Mutating a nanobody against ribosomal protein uS8

The target was small ribosomal subunit protein uS8: MVNDPIGDMLAQIKNAYMAGKPVVAIPHSKMKEAVVRILAEEGYLASVAVKGEQVRKRLELTLRYEGSASALTDLKRKSKPGLRVYVGMSAIPSVVGGMGVAILSTPQGIMTGKQAKSRHIGGELLCEVW

The starting binder was this nanobody, numbered sequentially along its chain: QVQLVESGGGSVQAGGSLRLSCAASGSISSFNLVGWFRQAPGKEREGVAALMIARGKTYYANSVKGRFTVSLDNAKNTVYLQMNSLKPEDTALYYCAALPRIVSISHNFDESAYWGQGTQVTVSA

The predicted pose of the binder on its target:
């Protein structure tokens, strides 16, 4: 039984990019949807679609390429079961000199590090993406 | 084997302009990210401006927004940094960097990226 659904989803996305796949499907959850919608807004995915209903509900993620270039280069899972990572506003990392994205879970929802800083809040550092 | 060669650095008075060039030995469209970093004496290297090719995003550091413009010429396989309204605090060694395709083994950015040797920009008051 998998106890890190976010980590598993991130690994599936990276693996799909490494394999050059056009689409990957993930079982739906509200938290997964929030993360992948940020990835799409930040340009790491071409689109996010919710398909199916109830127990068959899935996220269909369209990967983003330009020629041989991929939108995603790498990602690092930060906070995980057994070793949670929390950061205050001033400790939110600048990913790749500001060119990447940190994604946090905060009391106001899942958001980018830049959004959290603008709201003067910290949270659980879920991942870094670039 | 990828080589990045910067040019266009130099000395200029505050308020002036410079245009940096970075020519790549491989096809620039095969990189996920191409852009510019800088390091001033006694400071950490910081991102300045970048094109994220497949992401379709352009990054600018807050300190350079509105003054610097990054652009790409695919035909010349060259990325440019147009620097206008230069200030003394822009004085730094400027590096071109390129990030290859998705990596199978996770490394930090510095280890995954190709770097130029840098070109000095000096802005006098």
């Amino acid at each position: 039984m998998v106890n890190d659904p976010i980590g598993d989803m991130l690994a599936q996305i990276k693996n799909a990019y490494m394999a050059g796949k056009p689409v990957v499907a993930i079982p739906h959850s509200k938290m997964k949807e929030a993360v992948v919608r940020i990835l799409a807004e930040e340009g790491y995915l071409a689109s996010v679609a919710v398909k199916g209903e109830q127990v068959r509900k899935r996220l269909e993620l369209t990967l983003r390429y330009e020629g041989s270039a991929s939108a995603l280069t790498d990602l690092k899972r930060k906070s995980k079961p057994g070793l949670r990572v929390y950061v205050g506003m001033s400790a939110i990392p600048s990913v790749v000199g500001g060119m990447g994205v940190a994604i946090l879970s905060t009391p106001q929802g899942i958001m980018t590090g830049k959004q959290a800083k603008s709201r003067h809040i910290g949270g659980e550092l879920l991942c870094e993406v670039w | 084997q990828v080589q990045l060669v910067e040019s266009g650095g130099g000395s200029v008075q505050a308020g002036g302009s410079l245009r940096l060039s970075c020519a790549a030995s491989g096809s620039i469209s095969s990189f996920n990210l191409v852009g510019w970093f800088r390091q001033a004496p006694g400071k950490e290297r910081e991102g300045v401006a970048a094109l994220m090719i497949a992401r379709g995003k352009t990054y600018y550091a807050n300190s350079v927004k509105g003054r610097f413009t990054v652009s790409l010429d695919n035909a010349k396989n060259t990325v440019y940094l147009q620097m206008n309204s230069l200030k003394p605090e822009d004085t730094a060694l400027y590096y071109c960097a390129a990030l290859p395709r998705i990596v199978s083994i996770s490394h930090n950015f510095d280890e995954s990226a190709y770097w130029g040797q840098g070109t000095q920009v000096t802005v006098s008051a």

All structures were computed, and each mutation's effect was inferred from those predictions rather than measured.

Round 1 made Arg101Gly in the binder's CDR3 loop, and the model expected improved binding. The arginine had only grazed target Ser68, and the glycine only grazed target Thr73, but binder Val103 gained a backbone hydrogen bond to target Lys14. Glycine's flexibility may have helped this version of the loop settle. The variant became the working design.

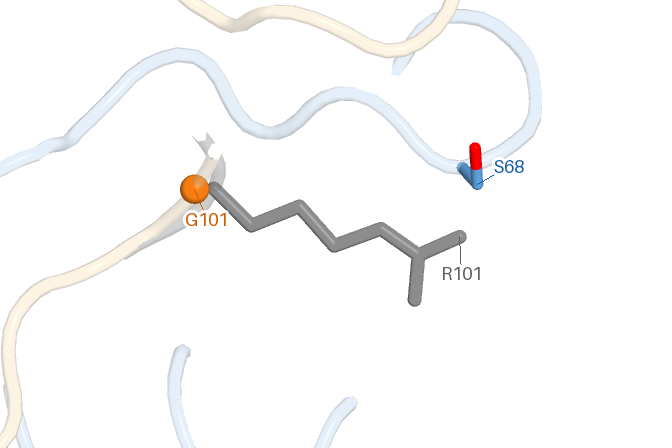
Arg101Gly near target Ser68, with the old side chain in gray, the new residue in orange and the target in blue. These views use one predicted model apiece and draw its polar contacts as dashes; the discussion ignores those that don't recur across predictions.

Round 2 combined Ser29Asn in CDR1 with Arg55Ser and Tyr59Val in CDR2, and this form was predicted to grip far less tightly. Binder Arg55 had formed a salt bridge with target Glu42 and hydrogen bonds to Tyr44 and the backbones of Glu42 and Met99, none of which serine kept. Binder Val59 left the tyrosine's site on target Gly97 to Met99 as the pose shifted. Position 29 had hardly been involved, so the CDR2 losses were the likelier cause.

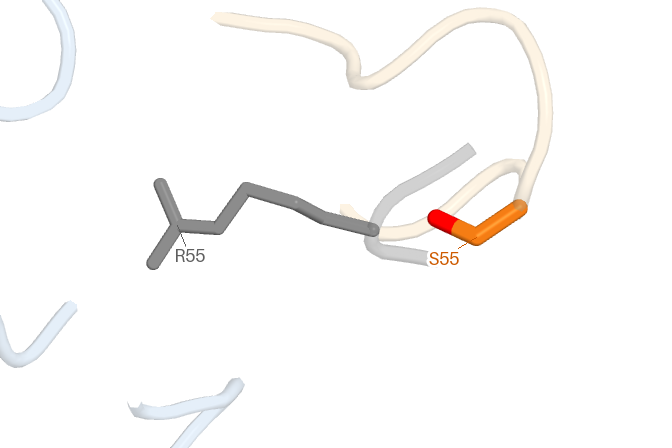
Arg55Ser, with the old binder laid onto the new pose and no target residue close enough to draw.

In round 3, Ser106Arg in CDR3 weakened predicted binding. The serine had hydrogen-bonded to target Lys14 and Asp74, whereas arginine merely brushed Asp74. Despite that nearby negative charge, a small hydroxyl seemed to fit better than a long, positive side chain.

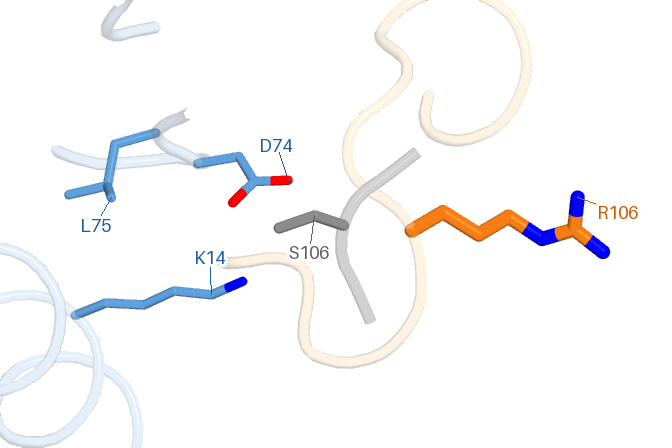
Ser106Arg beside target Lys14, Asp74 and Leu75.

Given Ile102Val in CDR3 in round 4, the model expected essentially unaltered binding. The shorter valine still lay against target Lys14, Tyr17 and Met18 but no longer reached Leu72 and Thr73, suggesting that the extra reach mattered little. The working design kept isoleucine.

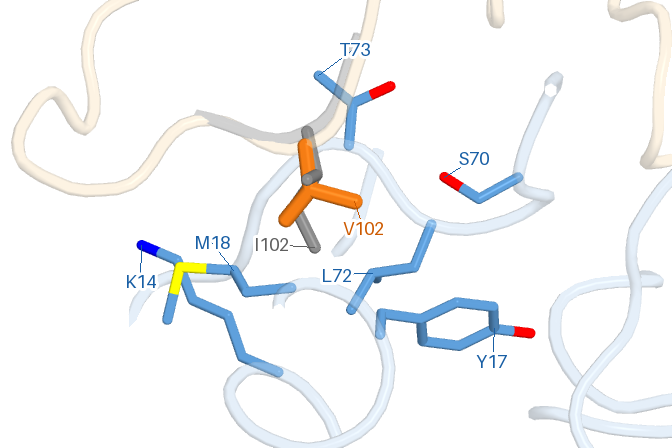
Ile102Val among target Lys14, Tyr17, Met18, Leu72 and Thr73.

Round 5 paired Ser104Asn with Asn108Phe in CDR3, giving a form predicted to hold the target much less tightly. Binder Ser104 had rested against target Met18, while binder Asn108 had no consistent partner. The variant could not be placed reliably on the target, so contacts could not show which larger side chain was responsible.

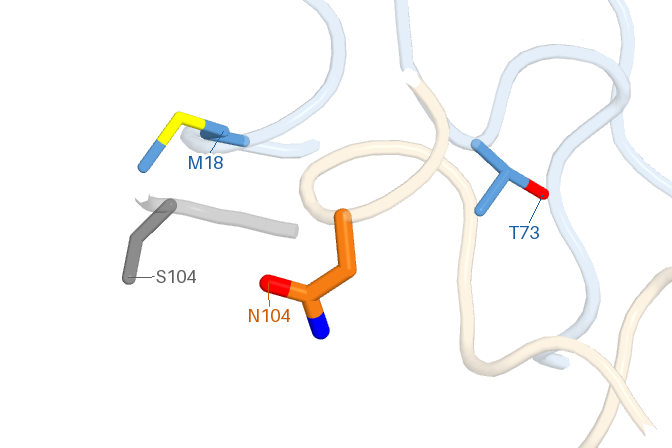
Ser104Asn near target Met18 and Thr73, with the variant laid onto the earlier pose.

In round 6, Ala54His and Arg55Tyr in CDR2 greatly weakened modelled binding. Binder Ala54 had nestled against target Tyr65, Glu66 and Ala69 to Ala71, next to the polar network of binder Arg55. Two rings may have crowded this site while removing the charge that paired with target Glu42, though no dependable pose emerged to support that reading.

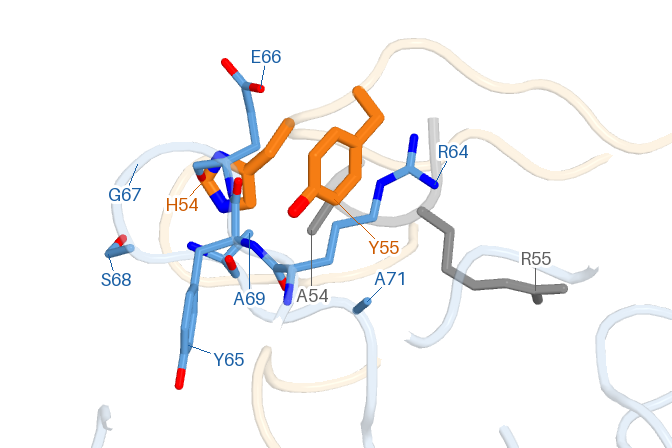
Ala54His and Arg55Tyr, laid onto the earlier pose, near target Arg64 to Ala69 and Ala71.

Given Ser30Thr in CDR1 and Gly101Ala in CDR3 in round 7, the model expected diminished binding. Both positions only skimmed the target before and after, although binder Ala54 lost its packing against target Glu66. These small differences did not clearly explain the decline.

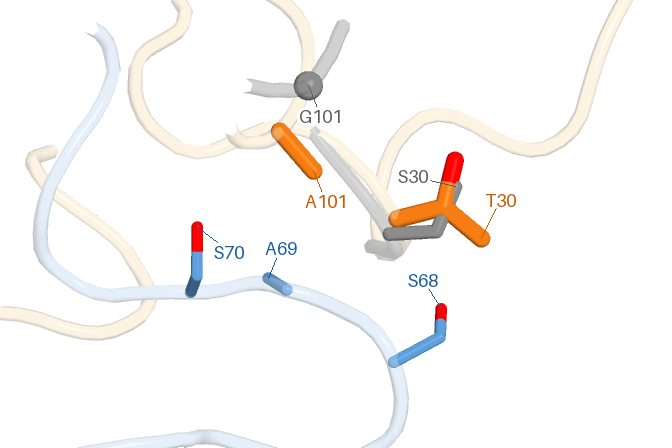
Ser30Thr and Gly101Ala near target Ser68, Ala69 and Ser70.

Round 8 introduced Ile53Arg in CDR2 and Ile105Trp in CDR3, and this form was predicted to grip more tightly. Binder Arg53 gave up target Ala69 but stayed against Glu66, a plausible partner for a positive charge. Binder Trp105 lightly touched target Lys14 and Asp74, where isoleucine had made no lasting contact. Elsewhere, binder Asn32 traded contacts with target Ser70 and Leu72 for Ala71, and the binder's framework Phe37 gained packing against target Val96. Neither mutation could be credited alone, and both entered the working design.

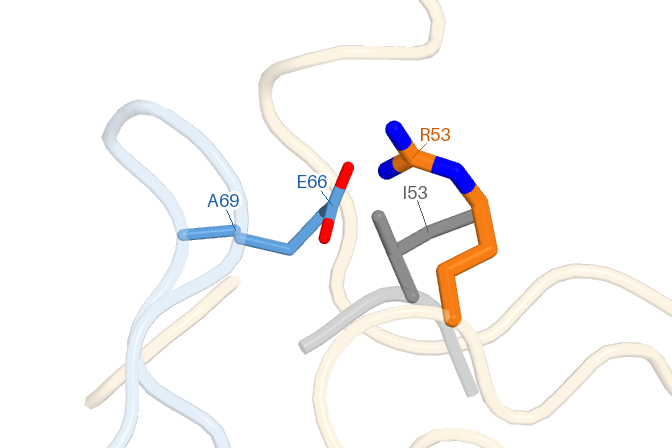
Ile53Arg beside target Glu66 and Ala69.

In round 9, Ser30Trp in CDR1 with Gly101Arg and Val103Thr in CDR3 sharply weakened predicted binding. Binder Arg101 made hydrogen bonds to the backbones of target Tyr17 and Ser68. However, binder Thr103 lost the valine's backbone hydrogen bond with target Thr73 and its packing against Thr73 and Asp74. The bulky tryptophan only grazed target Ser68 and Ala69. With gains and losses mixed, the contacts singled out no cause.

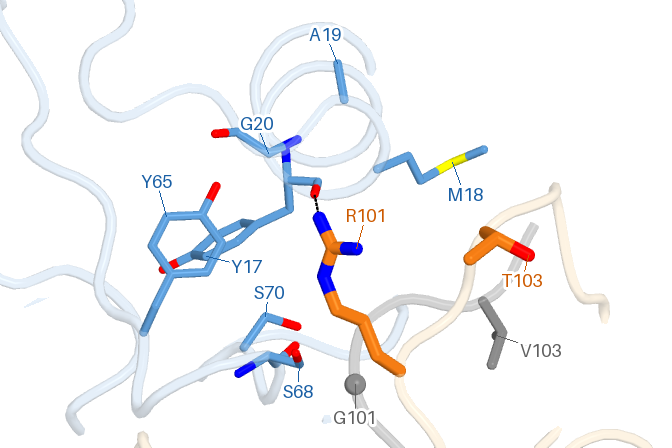
Gly101Arg and Val103Thr near target Tyr17, Met18, Ser68 and Ser70.

Round 10 tried Gly101Arg and Val103Thr with Ile102Ala, and the model expected improved binding. Binder Arg101 again reached the backbones of target Tyr17 and Ser68, and binder Thr103 again just brushed target Met18. The alanine lay against target Thr73, giving up isoleucine's contacts with Lys14, Tyr17, Met18, Ser70 and Leu72. In this design, binder Trp105 spread across target Ala11, Lys14, Met18 and Leu75 and hydrogen-bonded to Asn15.

Shrinking binder residue 102 may have made room for the loop to rearrange. Yet this variant also lacked the Ser30Trp of round 9, so the alanine's effect was not isolated. All three mutations passed into the working design.

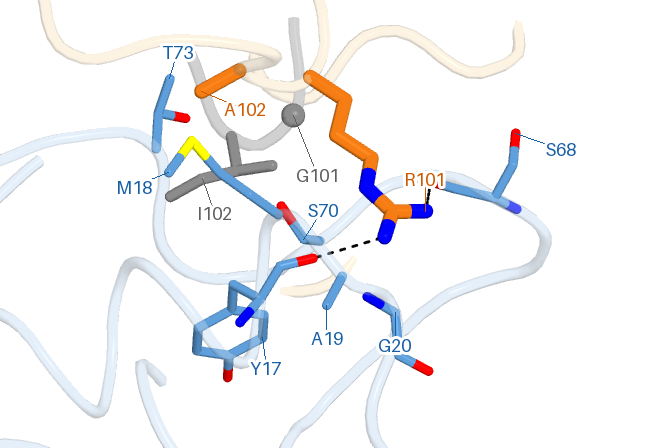
Ile102Ala and Gly101Arg near target Tyr17, Met18, Ser68 and Thr73.

The Met52Ile and Tyr59Thr form of round 11 was predicted to grip less tightly. Both CDR2 residues had lain against target Met99. Isoleucine scarcely reached it, while threonine kept that contact but lost the tyrosine's packing against target Gly98 and hydrogen bond to the Gly97 backbone. The salt bridges from binder Arg53 and Arg55 also disappeared, suggesting that packing here supported the rest of CDR2.

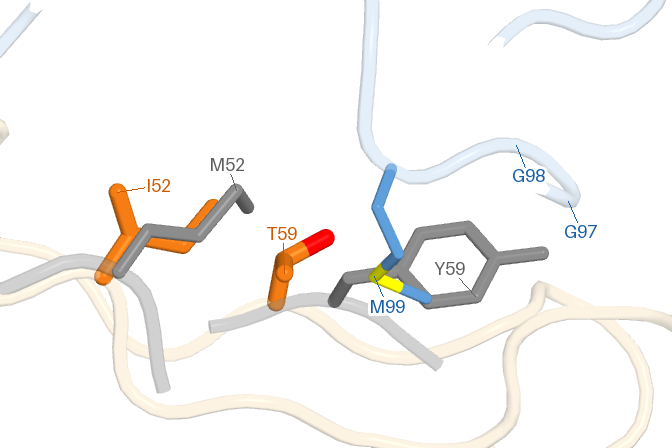
Tyr59Thr and Met52Ile beside target Gly97, Gly98 and Met99.

In round 12, Arg101Val and Trp105Gln in CDR3 greatly weakened computed binding. Valine's side chain could not donate the arginine's hydrogen bonds, and glutamine found no stable contact where tryptophan had covered the target helix around Lys14 and Met18. Binder Ser106 and His107 also lost hydrogen bonds to target Asp74 and Leu75, respectively. New backbone bonds to target Lys14 apparently did not compensate.

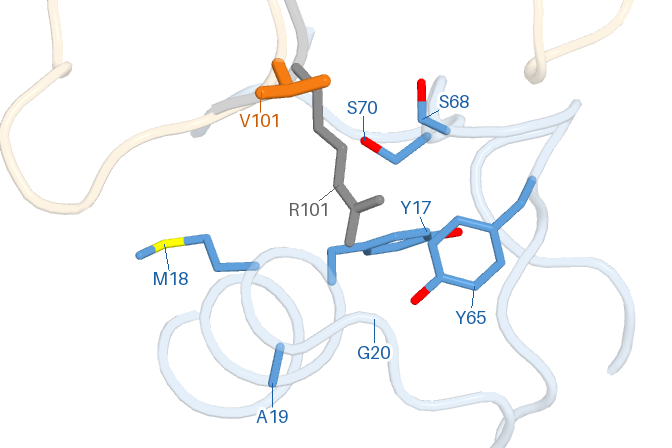
Arg101Val near target Tyr17, Met18, Ser68 and Ser70.

Given Tyr59Gly alone in round 13, the model expected severely diminished binding. Without the ring and its hydroxyl, this CDR2 position lost its hold on target Gly97 and Gly98 and hardly met Met99. Farther away, binder Arg53 lost its salt bridge, and binder Trp105 lost target Asn15 and Met18. This single mutation suggested that the tyrosine steadied the wider interface.

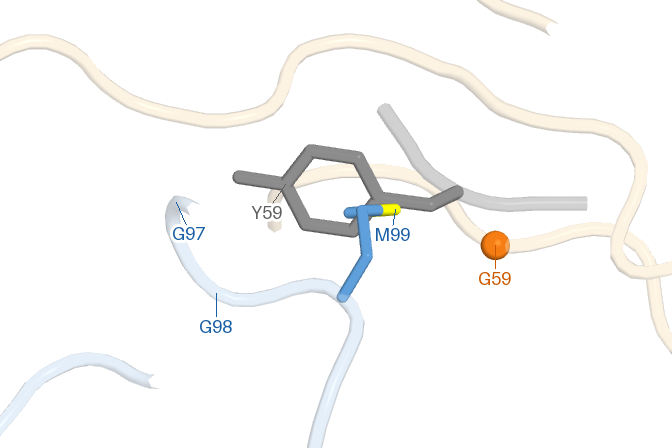
Tyr59Gly beside target Gly97, Gly98 and Met99.

Round 14 paired Ser30Gln in CDR1 with Arg55Gln in CDR2, and the predicted grip was far looser. Binder residue 30 stayed at the rim. Binder Gln55 still lay against target Gly43 and Ala71 but lost the arginine's salt bridge and hydrogen bonds, while binder Asn32 lost its bonds to target Ser70 and Thr73. A neutral polar group seemed a poor substitute for arginine's charge and reach.

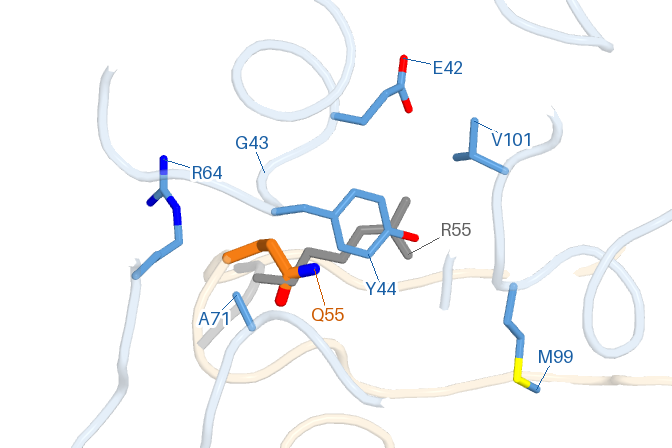
Arg55Gln among target Glu42, Gly43, Tyr44, Ala71 and Met99.

In round 15, Arg55Thr in CDR2 and His107Ile in CDR3 weakened predicted binding by a wide margin. The binder took a different pose, with threonine making no consistent contact. The histidine had lain along target Asp74 to Lys76, whereas isoleucine met target Val96 and Trp130. Removing two polar attachments together probably undermined the earlier arrangement.

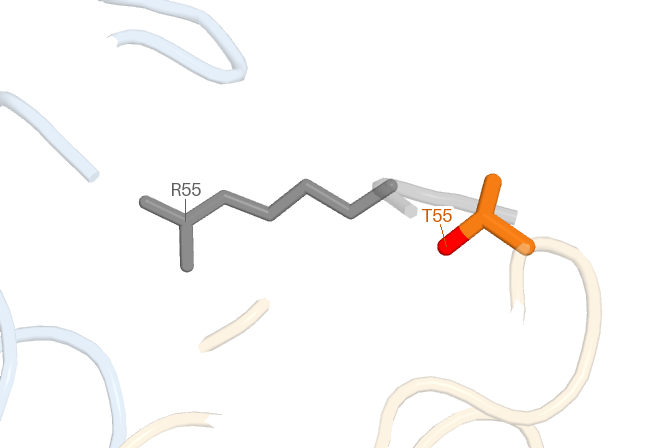
Arg55Thr, with the old binder laid onto the new pose and no target residue near enough to show.

Given Leu33Arg in CDR1 and Arg53His in CDR2 in round 16, the model expected greatly diminished binding. Binder Leu33 had touched target Met99, and binder Arg53 had paired with target Glu66. Putting a charge into a hydrophobic contact and removing a salt bridge were both plausible costs, but the new pose was too uncertain to interpret.

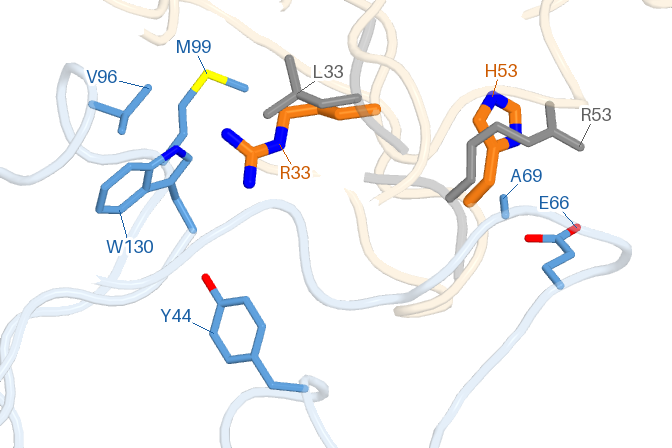
Leu33Arg and Arg53His, laid onto the earlier pose, near target Tyr44, Glu66, Val96 and Met99.

The best design overall was the working design from round 10, predicted to bind far better than the start and with a confidently modelled interface. It carried Ile53Arg, Ile102Ala, Val103Thr and Ile105Trp, with position 101 restored to arginine.

Its sequence was: QVQLVESGGGSVQAGGSLRLSCAASGSISSFNLVGWFRQAPGKEREGVAALMRARGKTYYANSVKGRFTVSLDNAKNTVYLQMNSLKPEDTALYYCAALPRATSWSHNFDESAYWGQGTQVTVSA

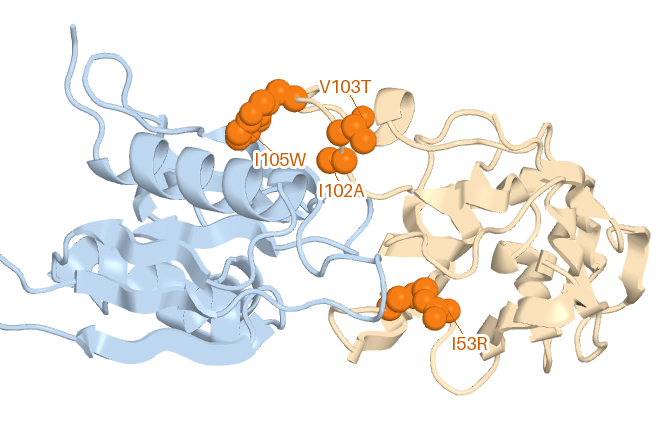
The final complex, with the target in pale blue, the binder in pale orange and side chains that differ from the start as orange spheres.

Taken together, the predictions favored a binder anchored through CDR2. Binder Arg55 supplied a long, positive hydrogen-bond donor for target Glu42 and Tyr44, and binder Tyr59 supplied a ring and hydroxyl for the target's Gly97 to Met99 loop. Hydrophobic binder residues Leu33, Phe37 and Met52 gathered around target Met99, while a small Ala54 and a positive Arg53 on the binder faced target Glu66. In CDR1, the amide of binder Asn32 served target Ser70 and Thr73.

In CDR3, the predictions favored a combination: binder Arg101 reaching the target backbone, small Ala102 and Thr103 beside it, aromatic Trp105 on the target helix, and polar Ser106 and His107 along target Asp74 to Lys76. They disfavored stripping the side chain from binder position 59 or placing arginine at 106. Every variant that replaced binder Arg55 also fared far worse, as did those with a charge at 33, glutamine at 105 or added bulk at 54, 104 and 108, although these mutations were only tried alongside others.